Scientist: The target is a Lacal_2735 family protein from Nonlabens: MEYAYKSYEIDFEKLQRLEKRYSSLMKKSFNAGLKNRAYSDELNSKALELRKEIHILRSELLTDA

The starting binder is a nanobody: EVQLVESGGGLVQPGGSLTLSCAASGFTFVIPLMAWYRQAPGKKRELVAGITDDGSTDYADSVKGRFTISRDNAKNSVYLQMNSLRAEDTAVYYCAASLLYSAGFGNLKYWGQGTLVTVSS

Predicted complex (target, then binder):
């Protein structure tokens, strides 16, 4: 069962959750903007790191699937 | 880049115990599959034990009852407690991992350098 369709579905669902978190961080960074520049920059930095990890995971999933 | 570093290898007497550790870095999310492999001189690398992020485990028949795999998800670390060691357990032990559940324990992508375990008679 772990190597069936459900295993790929679990991996794809994880990728989708990470992409939604990336979008949320970018929205929070934009909304913090002029009011709290340091916090906005912190959120943007977290978003860029998350984007790198999403890229790795997406690449492996497309290569190994 | 995901990196795996093993530690805890060494020289031990038959019947003795040893704990191997592996720390993963370069990835902040919980790694779905982590495992220990070993390779004795002149032999193929073989799976010793595997563990999923939710704690499900699988063991080679030759180590069942003697070895225990465990993990610390907060650290992305995996451990191998080896008890009742025998001469045939002498090998280089490798930590391995996959970011994908669909890969399975037989198709792990990330590998450490290995740590030598010698069981002297």
């Amino acid at each position: 069962m772990e190597y069936a369709y459900k295993s790929y579905e679990i991996d794809f669902e994880k990728l989708q959750r990470l992409e939604k978190r990336y979008s949320s961080l970018m929205k929070k960074s934009f909304n913090a903007g002029l009011k709290n520049r340091a916090y906005s920059d912190e959120l943007n930095s977290k978003a860029l790191e998350l984007r790198k990890e999403i890229h790795i995971l997406r690449s492996e999933l497309l290569t190994d699937a | 880049e995901v990196q795996l570093v093993e530690s805890g290898g060494g020289l031990v007497q038959p019947g003795g115990s040893l704990t191997l550790s592996c720390a993963a870095s370069g990835f902040t999310f919980v790694i779905p599959l982590m495992a220990w492999y070993r390779q004795a001189p002149g032999k193929k690398r073989e799976l010793v034990a595997g563990i999923t992020d939710d704690g499900s485990t699988d063991y080679a028949d030759s180590v069942k009852g003697r070895f225990t795999i465990s993990r610390d998800n907060a650290k992305n670390s995996v451990y191998l407690q080896m008890n009742s060691l025998r001469a045939e357990d002498t090998a280089v032990y490798y930590c391995a991992a996959s970011l994908l559940y669909s890969a399975g324990f037989g198709n792990l992508k990330y590998w450490g350098q290995g740590t030598l375990v010698t069981v002297s008679s």

Where do they meet?

Colleague: On a helical face of the target. Numbering sequentially along each chain, the binder's CDR1 loop lies against target Lys14, Leu18, Leu50 and Glu53, while CDR3 reaches the region around target Asp11 and Glu60. All structures and binding outcomes here are computed, not measured.

Scientist: Take the best design so far as the parent sequence. Explain what glutamate in place of its Lys109 does to binding.

Colleague: It impairs predicted binding. Lys109, in CDR3, forms a salt bridge with target Glu60, and the variant has no reliable pose. Replacing that attraction with two neighboring negative charges is a likely cause.

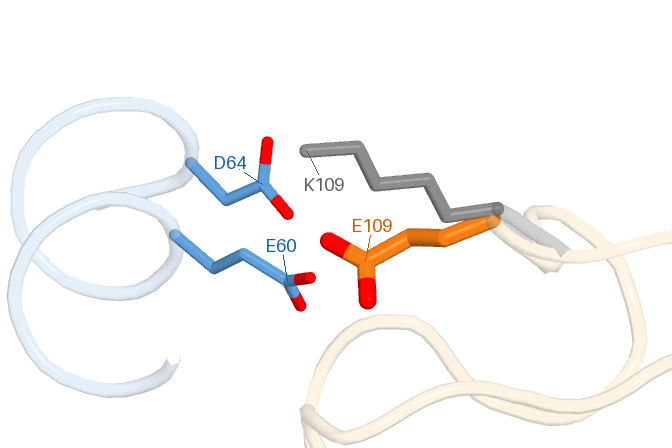
Glutamate in place of Lys109, overlaid on the parent pose near target Glu60 and Asp64, with the old side chain gray, the new one orange and target residues blue. Here and below, any dashes link polar atoms that lie close in one sampled model; the description keeps to bonds found in a majority of the models.

Scientist: True or false: isoleucine in place of Gly26, with histidine in place of Tyr110, would cost some binding.

Colleague: False; it gains predicted binding and becomes the parent sequence. In CDR1, Ile26 rests against target Glu53, where glycine had no steady contact. In CDR3, His110 keeps tyrosine's hydrogen bond to target Glu60, though binder Lys109 loses its salt bridge. The added packing may help, but neither substitution is isolated.

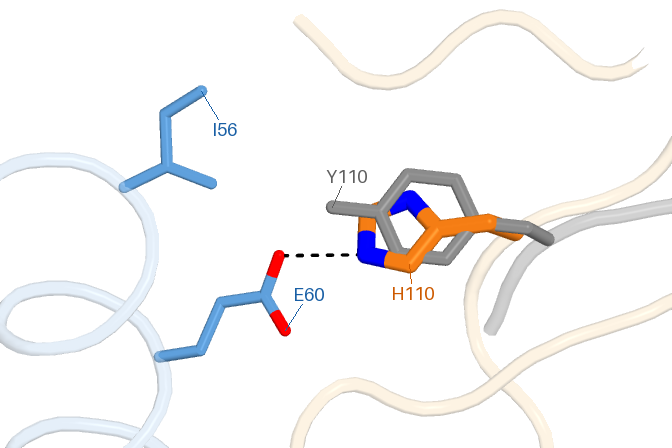
Histidine in place of Tyr110, with target Ile56 and Glu60.

Scientist: Rate leucine in place of Lys109.

Colleague: Very harmful, the prediction suggests. Lys109 now only grazes target Asp64, yet the variant cannot be placed with confidence. That faint contact hardly explains the loss, though a positive charge may suit this acidic patch.

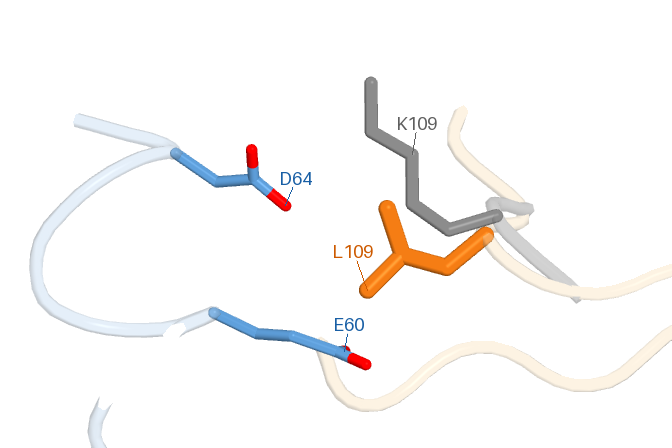
Leucine in place of Lys109, overlaid on the parent pose near target Glu60 and Asp64.

Scientist: Is the variant with histidine in place of Phe27, glutamine in place of Pro32 and methionine in place of Ser102 a poorer binder?

Colleague: Yes, a far poorer one in the prediction, with no dependable pose. In the parent sequence, Phe27 touches target Glu49, Pro32 skims target Lys14, and Ser102 hydrogen-bonds to target Asp11. Methionine lacks serine's hydroxyl, but any of the three could be responsible.

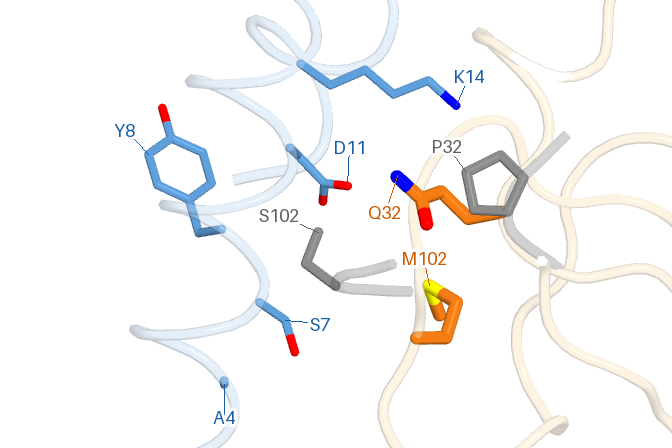
Methionine in place of Ser102 and glutamine in place of Pro32, overlaid on the parent pose near target Ser7, Tyr8, Asp11 and Lys14.

Scientist: Is lysine in place of Thr28 predicted to strengthen or weaken binding?

Colleague: Predicted to weaken it greatly. Thr28, in CDR1, nestles against target Glu49 and Leu50 and hydrogen-bonds to target Glu53. Lysine yields no convincing pose despite those acids, perhaps because target Arg21 and Lys46 are also nearby.

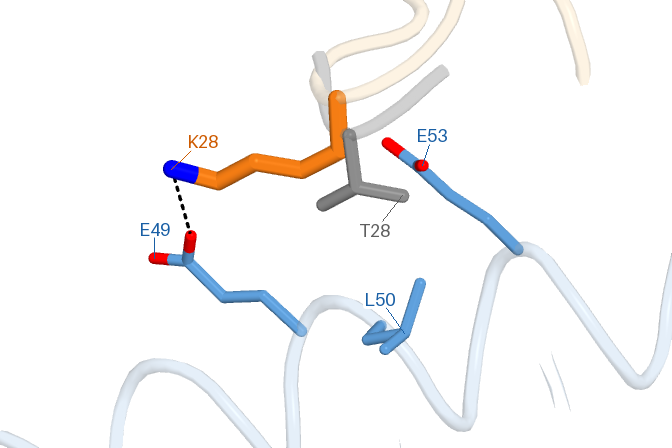
Lysine in place of Thr28, with target Glu49, Leu50 and Glu53.

Scientist: True or false: phenylalanine in place of Thr28 changes binding very little.

Colleague: False; modelled binding improves, and this becomes the parent sequence. Threonine's side-chain hydrogen bond goes, but the ring keeps its packing partners and also lies against target Arg21 and Lys46. Their long carbon stems plausibly offer a surface for an uncharged side chain.

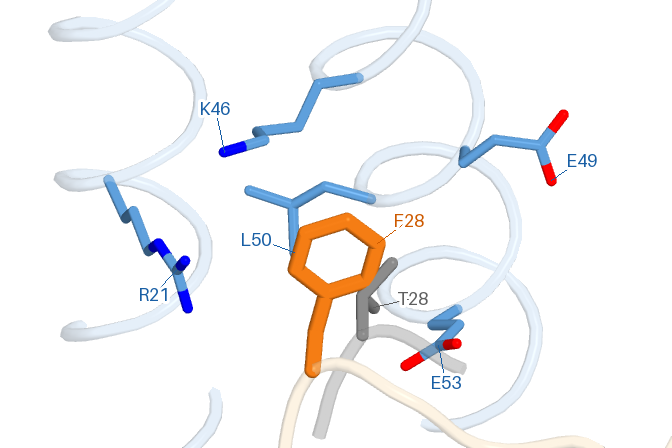
Phenylalanine in place of Thr28, with target Arg21, Lys46, Glu49, Leu50 and Glu53.

Scientist: Explain what glycine in place of Ile26, serine in place of Thr52 and tyrosine in place of His110 do together.

Colleague: They severely impair predicted binding and leave the pose uncertain. In the parent sequence, Ile26 meets target Glu53, Thr52 in CDR2 meets target Tyr5, and His110 bonds to target Glu60. Undoing the earlier favorable pair may matter, but its effect cannot be separated from the serine's.

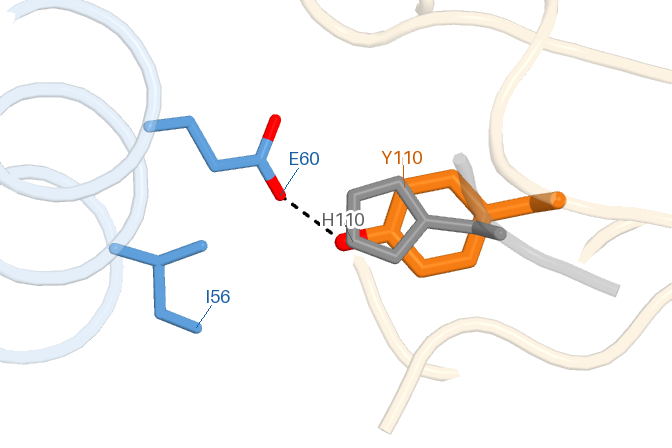
Tyrosine in place of His110, with target Ile56 and Glu60.

Scientist: True or false: tyrosine in place of Asp58 would cost some binding.

Colleague: True, much predicted binding is lost. Asp58, in CDR2, touches target Met1, and the variant has no trustworthy pose. So peripheral a contact does not readily explain the size of the loss.

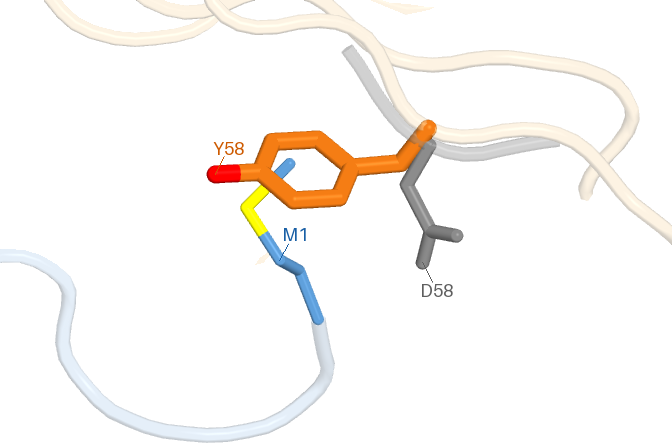
Tyrosine in place of Asp58, overlaid on the parent pose near target Met1.

Scientist: Rate glutamine in place of Phe28, isoleucine in place of Val30 and lysine in place of Tyr101.

Colleague: Beneficial, by prediction, and all three enter the parent sequence. Gln28 hydrogen-bonds to target Glu49 through its amide and to target Arg21 through its backbone. Ile30 makes a backbone bond to target Lys14, which valine only brushed. Lys101 gives up tyrosine's broad packing near the target's N-terminus but keeps the backbone bond to target Asp11. No one substitution can take the credit.

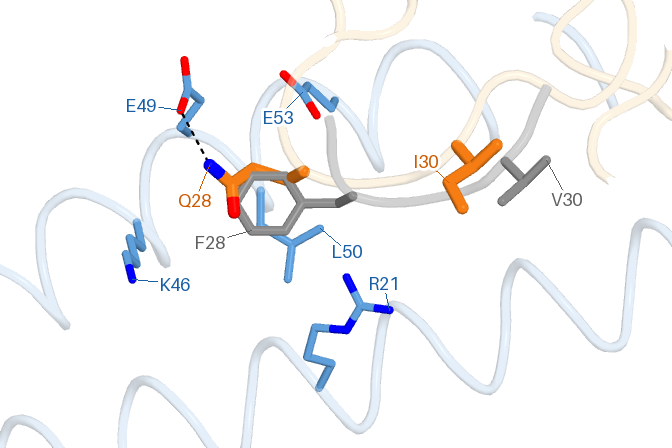
Glutamine in place of Phe28 and isoleucine in place of Val30, with target Arg21, Lys46, Glu49, Leu50 and Glu53.

Scientist: Is the variant with arginine in place of Ile26 and asparagine in place of Phe27 a poorer binder?

Colleague: Yes, it is expected to be much poorer, and no clear pose emerges. Ile26 and Phe27 lie against target Glu53 and Glu49, respectively. Their nonpolar bulk may serve better there than polar groups, even beside acids.

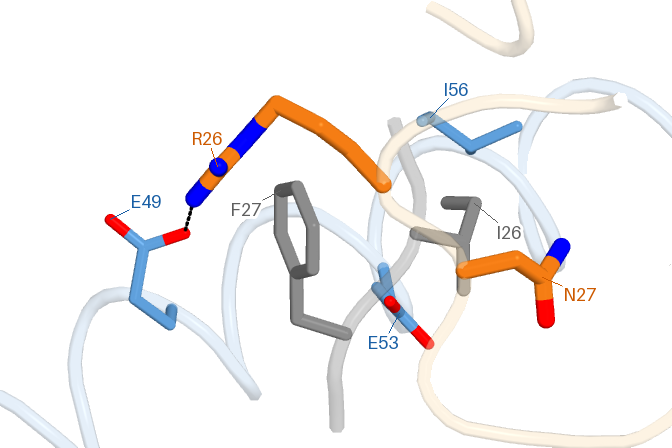
Arginine in place of Ile26 and asparagine in place of Phe27, with target Glu49, Glu53 and Ile56.

Scientist: Is valine in place of Ile26 predicted to strengthen or weaken binding?

Colleague: Predicted to weaken it sharply. Valine is one carbon smaller and scarcely reaches target Glu53, against which isoleucine packs. This suggests that reach matters here as well as nonpolar character.

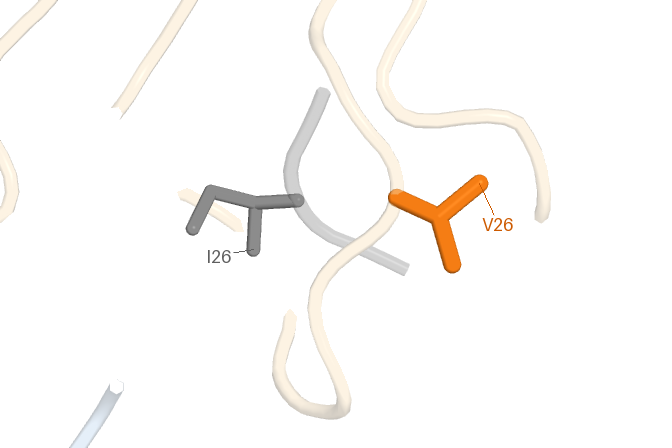
Valine in place of Ile26, with the parent binder overlaid on the variant's pose.

Scientist: True or false: phenylalanine in place of Gln28, with tyrosine in place of His110, changes binding very little.

Colleague: False; computed binding deteriorates markedly. Phe28 packs broadly but lacks Gln28's bonds to target Glu49 and Arg21, while Tyr110 keeps the bond to target Glu60. Binder Phe27, Phe29 and Leu99 also lose some packing. Phenylalanine may beat threonine yet trail glutamine, although the tyrosine clouds that comparison.

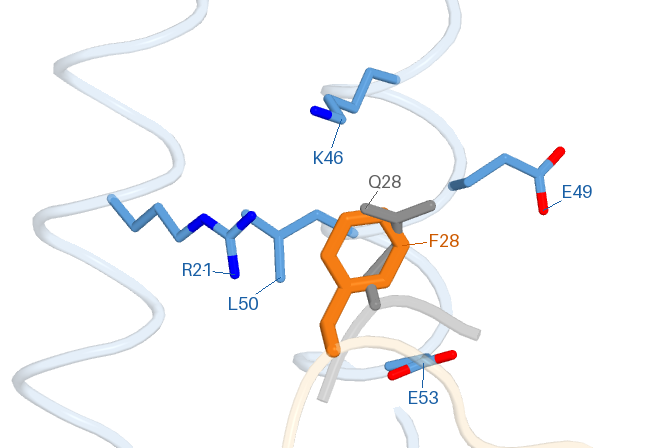
Phenylalanine in place of Gln28, with target Arg21, Lys46, Glu49, Leu50 and Glu53.

Scientist: Explain what histidine in place of Phe27, aspartate in place of Gln28 and methionine in place of Leu99 do.

Colleague: They greatly impair predicted binding. Asp28 brings a negative charge close to target Glu49 and Glu53, and His27 loses the packing against that same Glu49. Met99 preserves leucine's contacts with target Ile56, Leu57 and Glu60. Repulsion is a plausible cause, though it is not isolated.

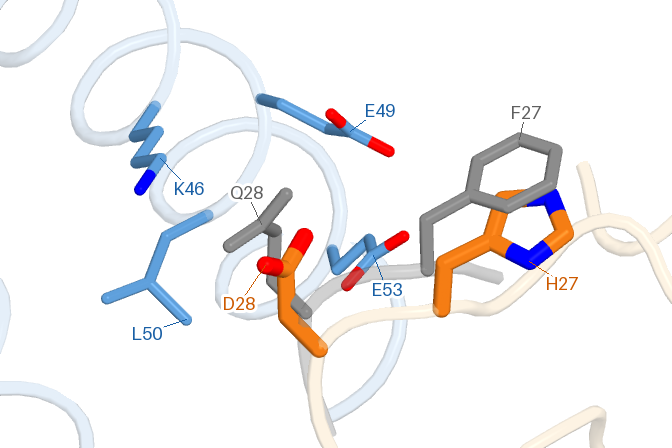
Aspartate in place of Gln28 and histidine in place of Phe27, with target Lys46, Glu49, Leu50 and Glu53.

Scientist: True or false: serine in place of Asn107 would cost some binding.

Colleague: True, modelled binding drops. Asn107, in CDR3, lightly touches target Asp64, whereas serine makes no lasting contact. Binder Phe27 and Gln28 also lose their hold on target Glu49, a shift in another loop that the local contacts do not explain.

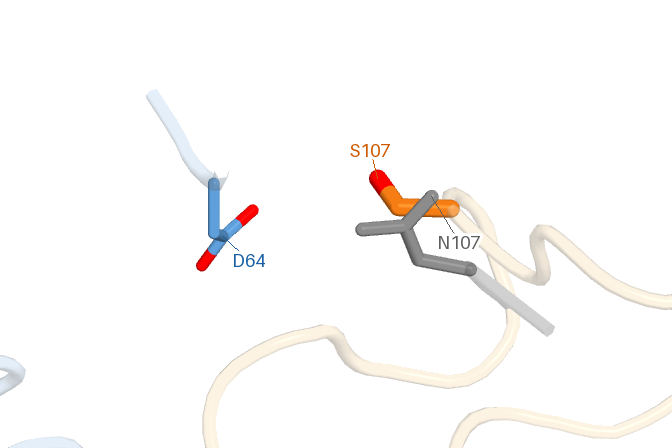
Serine in place of Asn107, with target Asp64.

Scientist: Rate aspartate in place of Phe29.

Colleague: Very harmful, by prediction, with no well-defined pose. Phe29, in CDR1, sits among target Lys14, Leu18, Glu53 and Leu57. Aspartate removes the ring and would put a charge beside leucines and an acid, probably a poor match.

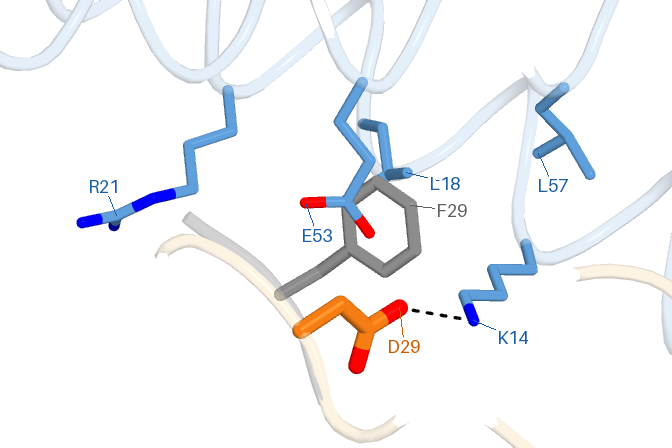
Aspartate in place of Phe29, with target Lys14, Leu18, Arg21, Glu53 and Leu57.

Scientist: Is the variant with serine in place of Phe29 a poorer binder than the parent sequence?

Colleague: Yes, it is predicted to be far poorer. Serine hydrogen-bonds to target Glu53, but the ring's packing disappears, and binder Phe27 and Gln28 lose backbone bonds to target Glu53 and Arg21, respectively. Since a neutral replacement also suffers, the missing hydrophobic bulk probably matters.

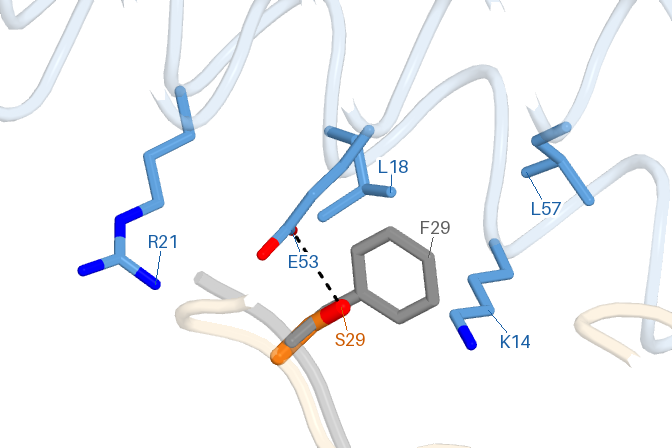
Serine in place of Phe29, with target Lys14, Leu18, Arg21, Glu53 and Leu57.

Scientist: Which design comes out best overall?

Colleague: The one carrying Ile26, Gln28, Ile30, Lys101 and His110, predicted to bind far better than the start and with a confidently modelled interface: EVQLVESGGGLVQPGGSLTLSCAASIFQFIIPLMAWYRQAPGKKRELVAGITDDGSTDYADSVKGRFTISRDNAKNSVYLQMNSLRAEDTAVYYCAASLLKSAGFGNLKHWGQGTLVTVSS

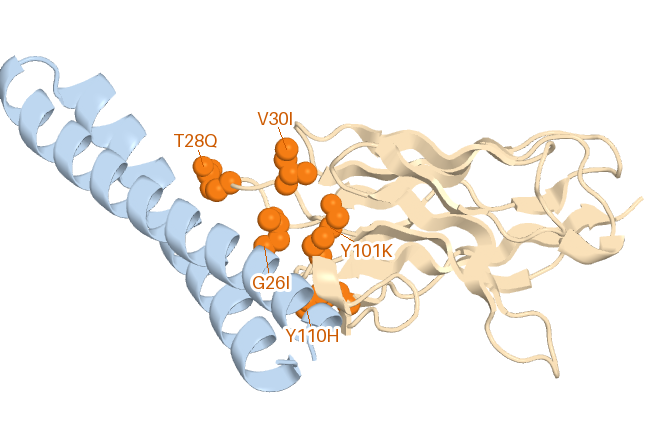
The whole final complex, with the target pale blue, the binder pale orange and side chains that differ from the start as orange spheres.

Scientist: What does this target want from a binder?

Colleague: In CDR1, the predictions favor uncharged side chains gathered around target Glu53: isoleucine's reach at 26, phenylalanine at 29 against target Leu18 and Leu57, and a residue at 28 that packs well, with glutamine also bonding to target Glu49. Phenylalanine at 27 looks worth keeping, though it is only ever changed alongside other positions.

In CDR3, they favor a design with Leu99 and Leu100 against the target stretch from Ile56 to Asp64, Ser102 and the backbone at 101 bonding to target Asp11, and Ser98 and His110 bonding to target Glu60. Binder Lys109 supplies a positive partner for target Asp64.

They disfavor shrinking binder positions 26 or 29, placing lysine or probably aspartate at 28, removing the positive charge at 109, and putting tyrosine at 58 or serine at 107. Although the site is rich in acids, much of the predicted fit comes from packing and hydrogen bonds, which added positive charge does not appear to replace.